Interviewer: The target is a DUF3783 domain-containing protein from Desulfobacterales: MTEAGTFNKVEKSDRQMYGERKIIVCGYPATEHLLIQAVIGRTGISDLPVAFADESCLEKTLKEIIALPDMFGLAANSRMRRAVILSGITNEELHHIMDSYRAIGLPGQLWATLTPTSEGWTLKALLDELSAEREAFRKRQTN

The starting binder is a nanobody, numbered sequentially along its chain: QVQLQESGGGLVQAGGSLRLSCAASGNFFGGASMGWYRQAPGKEREFVAAIDFPGDTDYADSVKGRFTISRDNAKNTVYLQMNSLKPEDTAVYYCASLRRKYWGQGTQVTVSS

Here is the predicted structure of the unmutated complex.
Amino acid sequence: MTEAGTFNKVEKSDRQMYGERKIIVCGYPATEHLLIQAVIGRTGISDLPVAFADESCLEKTLKEIIALPDMFGLAANSRMRRAVILSGITNEELHHIMDSYRAIGLPGQLWATLTPTSEGWTLKALLDELSAEREAFRKRQTN
Amino acid sequence: QVQLQESGGGLVQAGGSLRLSCAASGNFFGGASMGWYRQAPGKEREFVAAIDFPGDTDYADSVKGRFTISRDNAKNTVYLQMNSLKPEDTAVYYCASLRRKYWGQGTQVTVSS
């Protein structure tokens, strides 16, 4: 493998991660939903359904939320902790989405990918764990 | 259960480079922060570097500018690129989850003068 092509030339280099394709956008005010759609759309990623999760989703499992229809929760306001949870995407897609989000200057948000372990967690449990991870990391930086 | 497996250690001359890898398997939480620690004989285990899921990093002062931590979230793998190695870097290097306190078994790095 050359440095110019860090991927394996013999195999497909852009494997899909665990789960059905979905992006779960948690905790954003309704007024920001169109901007988020534009951010995702500008990545050029096709066939990536979007669910906007609000407080009514807190007791649902990630599996249940992944099953919701495309555009679920559009324009439903939320004050939950902001998070973006990605399912069934490739590594290249993950980096494009993260770069697009960072480029627009929205407030910081939590990030996660779906795993077999987290699929069965409630959204509340996942958000609590992500918040704890962020706090632990920030605490390390200040010590 | 989460299993962390380090690889890439070895013997290298001062000024040389090594790249360590840490593969996570099992019930891995896809949003976890990961880090590298090291322990030289007769000394306490010390922090080397950490990286969170989005890629924000933190380094011990003794390795800043020489070591680079990175991650591939699709492979659940964390890397430590070690450049300009010094004999003082000789240690067993451990991969760990920052909050959940899982540790790998370690990989030996020996830097000869």

Designer: Every gain, loss or lack of change I describe is a computational estimate, and the structures too are computed rather than measured.

Interviewer: Imagine a version with asparagine in place of the binder's Asp52, a CDR2 residue resting against the target's Phe137. How does its affinity compare?

Designer: Predicted affinity is roughly unchanged. Asparagine keeps the Phe137 contact, which suggests the negative charge matters little here. The starting design remains the current lead.

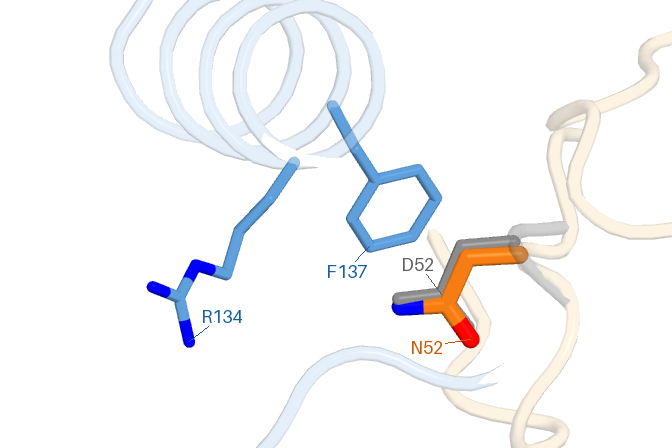
Asparagine in place of Asp52, with the old side chain gray, the new one orange, and the target's Arg134 and Phe137 blue. The close-ups each come from a single predicted structure, whose polar contacts are dashed; the text counts only contacts that most of the models share.

Interviewer: In CDR3, Leu98 also lies against the target's Phe137. Should isoleucine in its place be avoided?

Designer: Not necessarily; it's predicted to be neutral, and it isn't kept. Isoleucine makes no lasting contact with the target, so leucine's contact seems to contribute little.

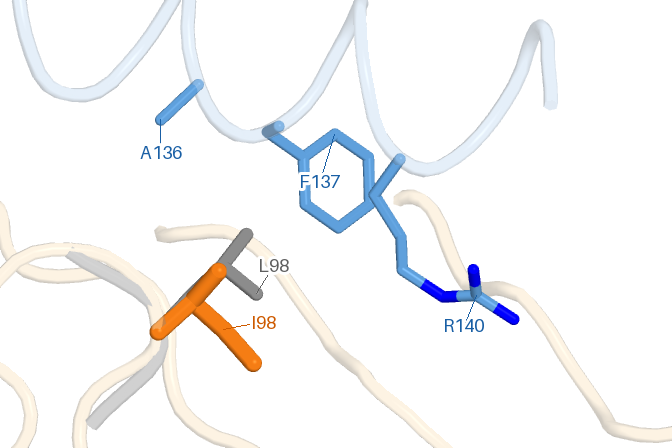
Isoleucine in place of Leu98, with the target's Ala136, Phe137 and Arg140.

Interviewer: Ser33 in CDR1 has a backbone hydrogen bond with the target's Glu133, and Asp58 in CDR2 touches the target's Gln141. Is binding lost with threonine in place of Ser33 and asparagine in place of Asp58?

Designer: Yes, predicted binding declines. Threonine keeps the backbone bond, adds another hydrogen bond to Glu133 and touches the target's Phe137. Asparagine bonds to the Phe137 backbone and lies against the target's Phe137, Arg140 and Gln141. These added contacts don't explain the decline, and neither mutation can be blamed alone.

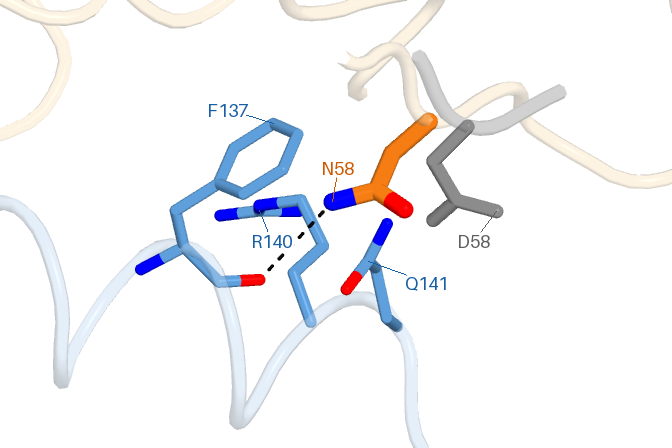
Asparagine in place of Asp58, with the target's Phe137, Arg140 and Gln141.

Interviewer: Ile51 in CDR2 only grazes the target's Phe137. What's leucine in its place likely to do to binding?

Designer: Likely nothing, by the prediction. Leucine grazes the same ring, so a similarly sized hydrophobic side chain appears to serve equally well. The current lead stands.

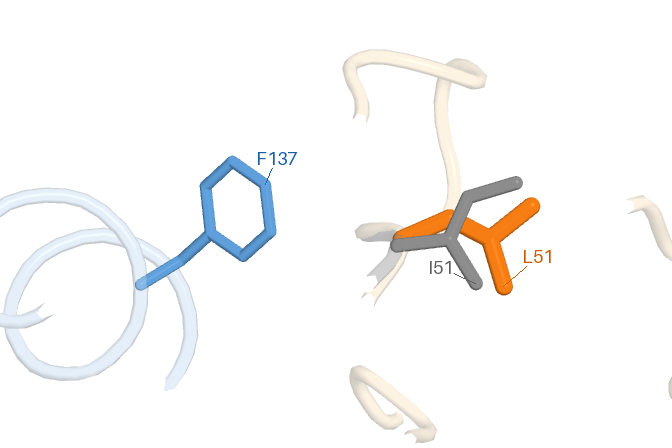
Leucine in place of Ile51, with the target's Phe137.

Interviewer: Gly30 in CDR1 is just within reach of the target's Thr113 and Thr115. Does serine in its place make the binder stickier?

Designer: No, it's modelled as about equally sticky, so glycine stays. Serine forms hydrogen bonds with both the backbone and side chain of Thr113. They may only repay the cost of taking those polar groups out of water.

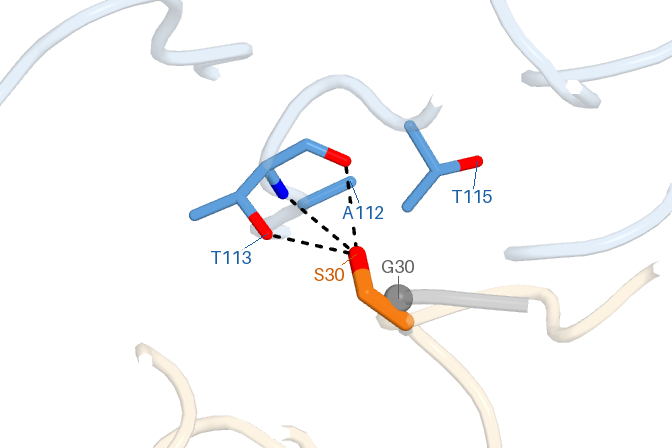
Serine in place of Gly30, with the target's Ala112, Thr113 and Thr115.

Interviewer: In CDR3, Leu98 touches the target's Phe137, while Lys101 has no stable partner on the target. What happens if we go with isoleucine in place of Leu98 and glutamate in place of Lys101?

Designer: Nothing really; computed binding is roughly unchanged, and neither is kept. Isoleucine brushes the target's Glu133, Ala136 and Arg140. Glutamate finds no stable partner either, which may be why reversing the charge is tolerated.

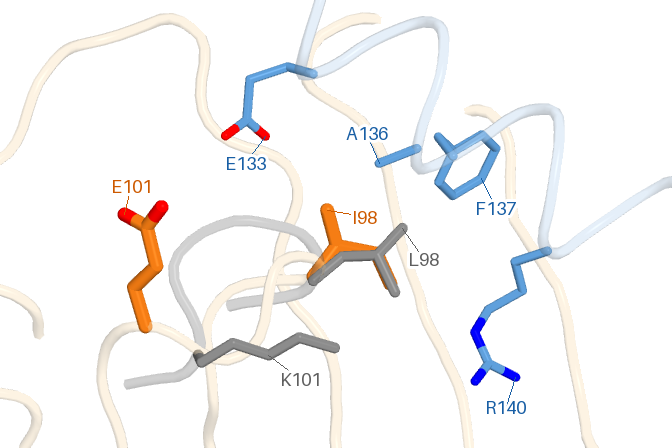
Isoleucine in place of Leu98 and glutamate in place of Lys101, with the target's Glu133, Ala136, Phe137 and Arg140.

Interviewer: Imagine the only difference from the current lead is aspartate in place of Ser33, which has that backbone bond with the target's Glu133. How does affinity compare?

Designer: Predicted affinity is lower. The backbone bond survives, but aspartate puts a negative charge beside Glu133, and repulsion is the likely cause. The binder's Asp56 also loses contact with the target's Phe137.

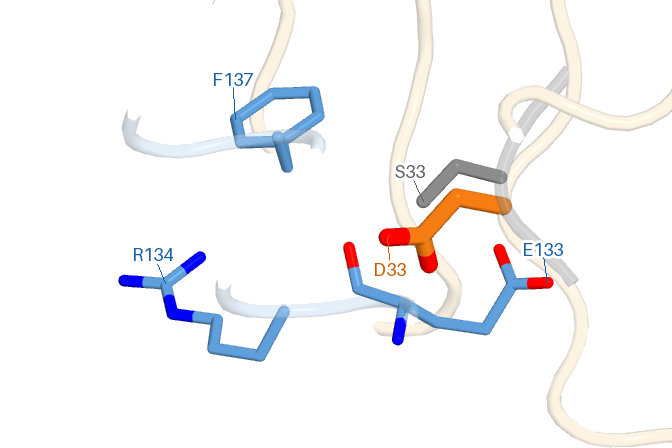
Aspartate in place of Ser33, with the target's Glu133, Arg134 and Phe137.

Interviewer: Gly31 in CDR1 skims the target's Trp111, Leu130 and Glu133. Arg99 in CDR3 forms a salt bridge with the target's Glu129 and lies along Ala132, Glu133 and Ala136. Should tryptophan in place of Gly31, with lysine in place of Arg99, be avoided?

Designer: Not necessarily; the pair is predicted to be neutral, and the current lead stands. Tryptophan contacts the target's Thr115, Ser118, Trp121, Glu129, Leu130 and Glu133, with a hydrogen bond to Glu129. Lysine keeps the salt bridge but loses Ala136. Meanwhile the binder's Phe29 loses the target's Trp121, Leu126 and Glu129, so the new ring may largely be taking over a neighbour's surface.

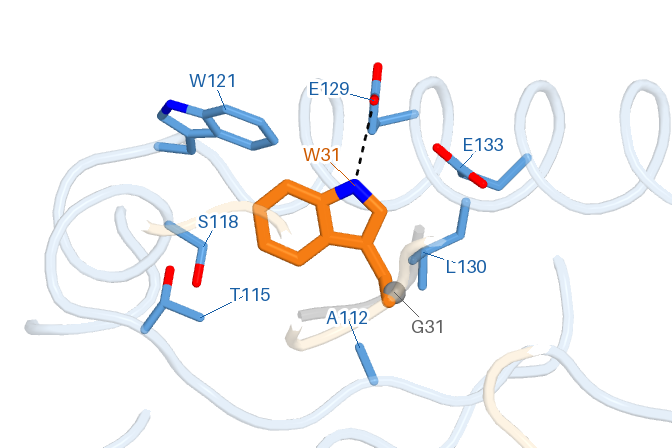
Tryptophan in place of Gly31, with target residues including Thr115, Ser118, Trp121, Glu129, Leu130 and Glu133.

Interviewer: Is binding lost with tryptophan in place of the binder's Ile51, which scarcely reaches the target's Phe137?

Designer: Yes, predicted binding declines sharply. Tryptophan makes no lasting target contact, and contacts shift elsewhere. The binder's Asp56 gains a salt bridge with the target's Arg134, while the binder's Phe29 and Ala74 lose the target's Leu126 and Met17, respectively. Since leucine is tolerated, I infer that the bulky ring disturbs how the binder sits.

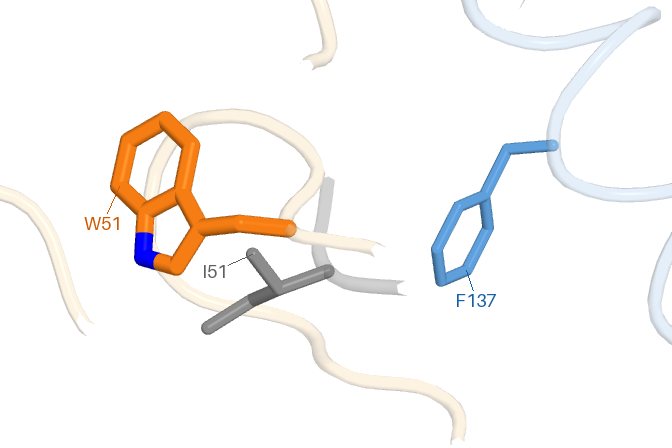
Tryptophan in place of Ile51, with the target's Phe137.

Interviewer: Phe53 in CDR2 nestles against the target's Leu94, Trp111, Ala112 and Thr113, and Leu98 in CDR3 against its Phe137. What are glycine in place of Phe53 and phenylalanine in place of Leu98 likely to do?

Designer: Likely diminish binding, and the predicted loss is large. No reliable bound arrangement emerges, so I can't describe new contacts. Taking a ring off a largely hydrophobic patch is a plausible cost, but extra bulk at position 98 could also contribute.

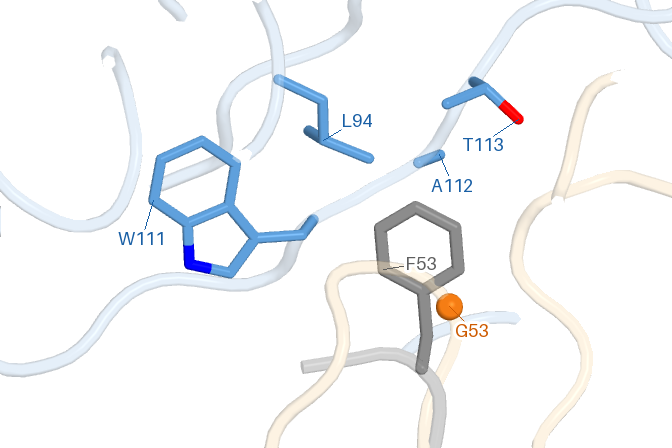
Glycine in place of Phe53, with the target's Leu94, Trp111, Ala112 and Thr113.

Interviewer: Phe29 in CDR1 touches the target's Trp121, Leu126, Glu129, Leu130 and Glu133, and Asp56 in CDR2 touches its Phe137. Do lysine in place of Phe29 and glutamine in place of Asp56 make the binder stickier?

Designer: No, it's predicted to be less sticky. Lysine retains only Trp121 and Glu129, glutamine keeps Phe137, and the binder's Asp58 loses the target's Gln141. Giving up hydrophobic contact with the leucines may be the cost, though this trial doesn't separate the mutations.

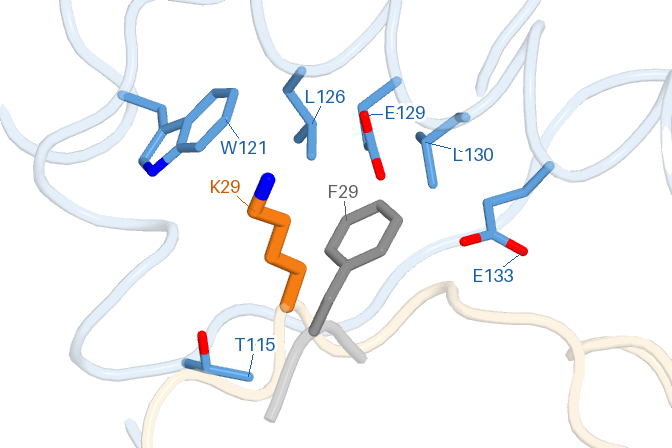
Lysine in place of Phe29, with the target's Thr115, Trp121, Leu126, Glu129, Leu130 and Glu133.

Interviewer: What happens if we go with phenylalanine in place of the binder's Asp52, which rests on the target's Phe137?

Designer: Predicted binding gets much weaker, and the binder has no dependable placement on the target. Pairing aromatic rings can be favorable, but with asparagine tolerated here, the likely problem is lack of room.

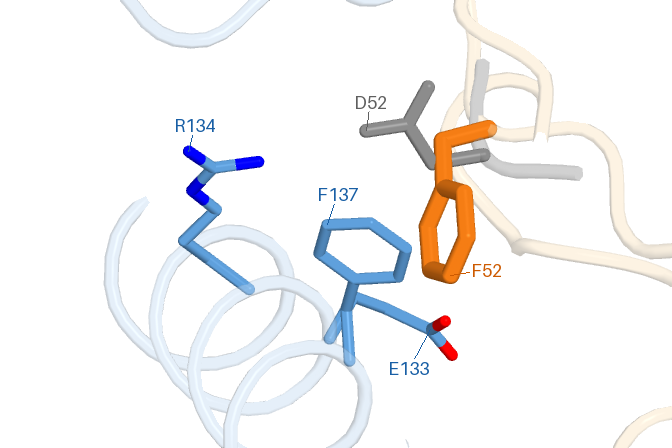
Phenylalanine in place of Asp52, with the target's Glu133, Arg134 and Phe137.

Interviewer: The binder's Gly30 skims the target's Thr113 and Thr115. Pro54 in CDR2 touches the target's Trp111 and has a backbone hydrogen bond with its Arg102. Imagine isoleucine in place of Gly30 and asparagine in place of Pro54. How does affinity compare?

Designer: Computed affinity is far lower. Isoleucine settles against both threonines, while asparagine hydrogen-bonds to Trp111 without proline's packing or the Arg102 bond. Glycine and proline both shape loops, so either replacement might distort the backbone.

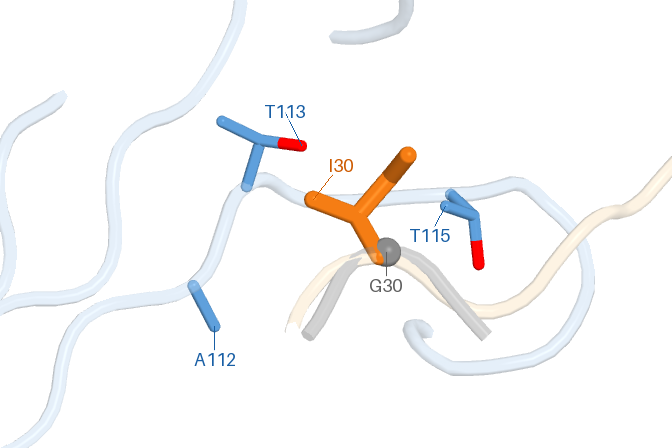
Isoleucine in place of Gly30, with the target's Ala112, Thr113 and Thr115.

Interviewer: The binder's Asp58 touches the target's Gln141. Should isoleucine in its place be avoided?

Designer: No, it boosts predicted binding, and this design becomes the current lead. Isoleucine lies against the target's Phe137, Arg140 and Gln141. A nonpolar side chain probably suits the ring and the hydrocarbon stretches of the other two. Asparagine reaches the same residues in an earlier trial, but its partner mutation prevents a clean comparison.

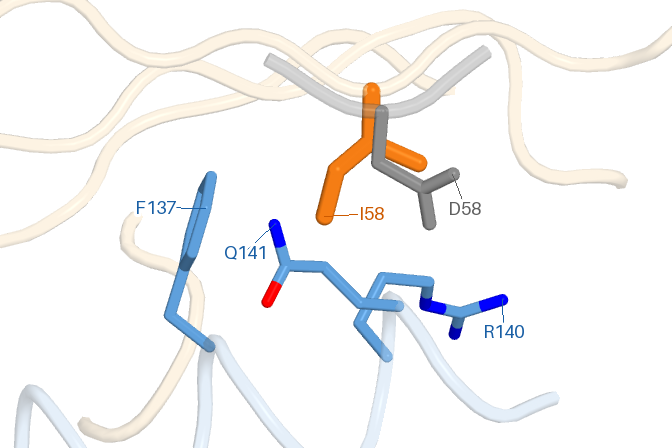
Isoleucine in place of Asp58, with the target's Phe137, Arg140 and Gln141.

Interviewer: With Ile58 carried forward, is binding lost with threonine in place of Ser33 and methionine in place of Asp52? The serine has its backbone bond with the target's Glu133, and the aspartate touches the target's Phe137.

Designer: Yes, modelled binding declines. Threonine again adds a Glu133 hydrogen bond and a Phe137 contact, and methionine touches the target's Arg134 and Phe137. Some contacts appear elsewhere, but the binder's Gly30 and Pro54 lose backbone bonds with the target's Thr113 and Arg102, respectively. The added bulk may shift the binder. Both trials with Thr33 fare worse, though neither isolates it.

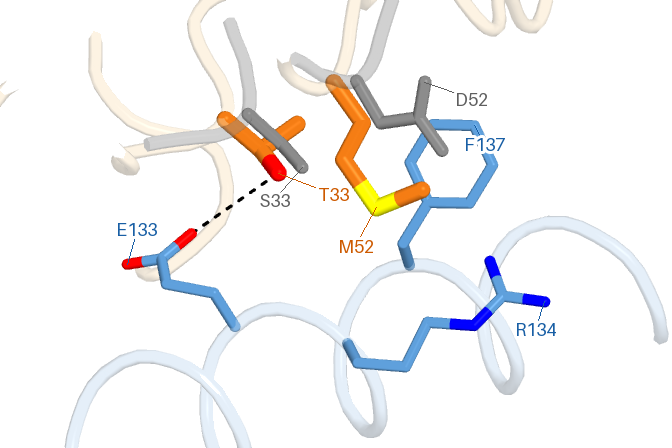
Threonine in place of Ser33 and methionine in place of Asp52, with the target's Glu133, Arg134 and Phe137.

Interviewer: The binder's Ser33 still bonds to the target's Glu133, and its Leu98 touches the target's Phe137. What are proline in place of Ser33 and alanine in place of Leu98 likely to do?

Designer: Likely enhance binding, the prediction says, and both join Ile58 in the current lead. Proline presses against Glu133 and Phe137. Alanine makes a backbone hydrogen bond with Glu133 and touches the target's Ala136 and Phe137. The binder's Ala32 and Ala50 gain contacts with Glu133 and Phe137, respectively, and its Ser97 gains a hydrogen bond to Glu133. The loops may fit more closely around this helix, but the credit belongs to the pair.

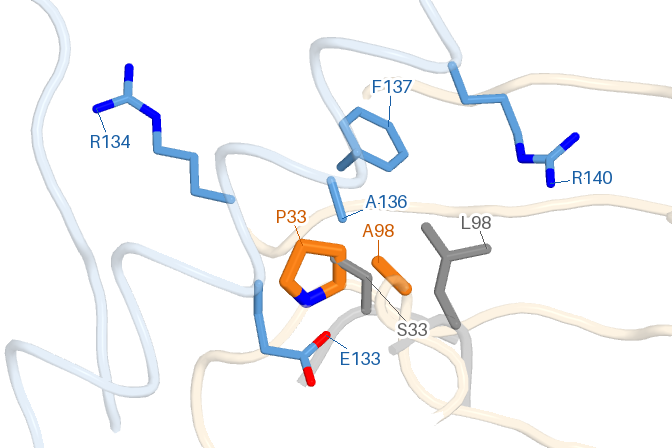
Alanine in place of Leu98 and proline in place of Ser33, with the target's Glu133, Arg134, Ala136, Phe137 and Arg140.

Interviewer: Now the binder's Pro33 touches the target's Glu133 and Phe137, and Ala50 in CDR2 touches that same ring. Do methionine in place of Pro33 and asparagine in place of Ala50 make it stickier?

Designer: No, it's expected to be less sticky. Methionine has a backbone bond with Glu133 and touches the target's Ala136 and Phe137, while asparagine trades the ring for a hydrogen bond to the target's Arg140. The binder's Ala32 and Ser97 lose Glu133, and its Phe53 loses the target's Met98. One or both larger side chains may spoil the close fit.

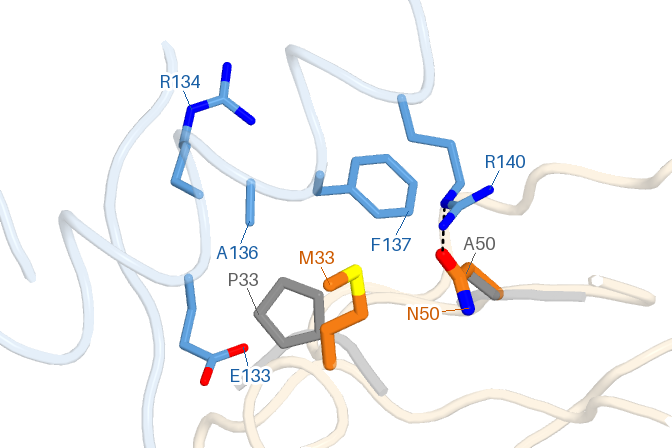
Methionine in place of Pro33 and asparagine in place of Ala50, with the target's Glu133, Arg134, Ala136, Phe137 and Arg140.

Interviewer: Gly26 in CDR1 grazes the target's Thr117, while the binder's Phe53 covers the target's Leu94, Met98, Trp111, Ala112 and Thr113. What happens with serine in place of Gly26 and glutamine in place of Phe53?

Designer: Predicted binding gets much weaker. Serine gains backbone hydrogen bonds with Thr117 and touches the target's Pro116, but glutamine keeps only Met98 and Trp111. Both trials that remove Phe53 fare very poorly, which points to the ring, although each includes another mutation.

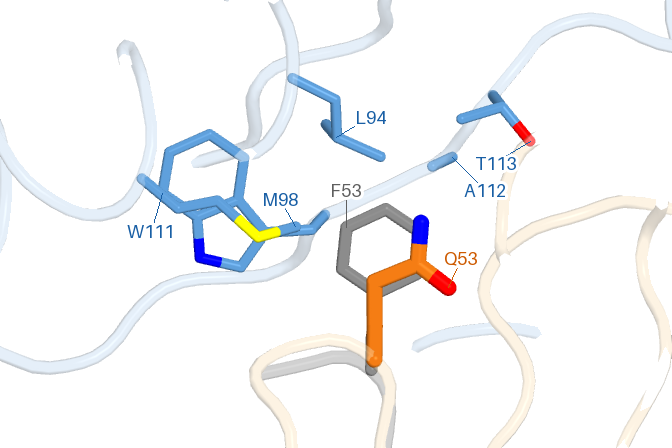
Glutamine in place of Phe53, with the target's Leu94, Met98, Trp111, Ala112 and Thr113.

Interviewer: Which design comes out best overall?

Designer: The one with proline in place of Ser33, isoleucine in place of Asp58 and alanine in place of Leu98. It's predicted to bind better than the start, with a confidently modelled interface. Its sequence is: QVQLQESGGGLVQAGGSLRLSCAASGNFFGGAPMGWYRQAPGKEREFVAAIDFPGDTIYADSVKGRFTISRDNAKNTVYLQMNSLKPEDTAVYYCASARRKYWGQGTQVTVSS

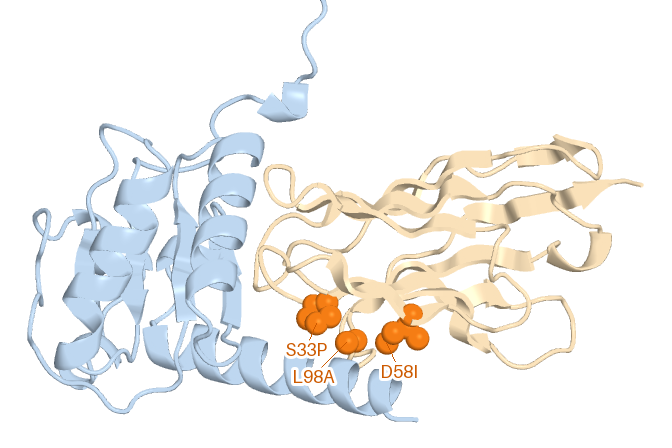
The whole final complex, with the target pale blue, the binder pale orange and the side chains that differ from the start as orange spheres.

Interviewer: What does this target want from a binder?

Designer: The predictions favor a close, largely nonpolar fit around the target's helix at Glu133, Phe137, Arg140 and Gln141. On the binder, that means hydrophobic Ile58, the only mutation to help on its own, and compact Pro33 and Ala98 together. Ala50 and a modestly sized residue at 52 also meet Phe137. A positive side chain at binder position 99 pairs with the target's Glu129.

They also favor keeping the binder's aromatic Phe53 on the target's patch around Leu94, Met98 and Trp111. The binder's Phe29 and Pro54 are less certain: replacing them fares worse in paired trials, but neither is among the final design's main contacts.

They disfavor a negative charge at binder position 33 and large rings at 51 or 52. Extra hydrogen bonds are a poor guide, since several designs gain them without any gain in predicted binding.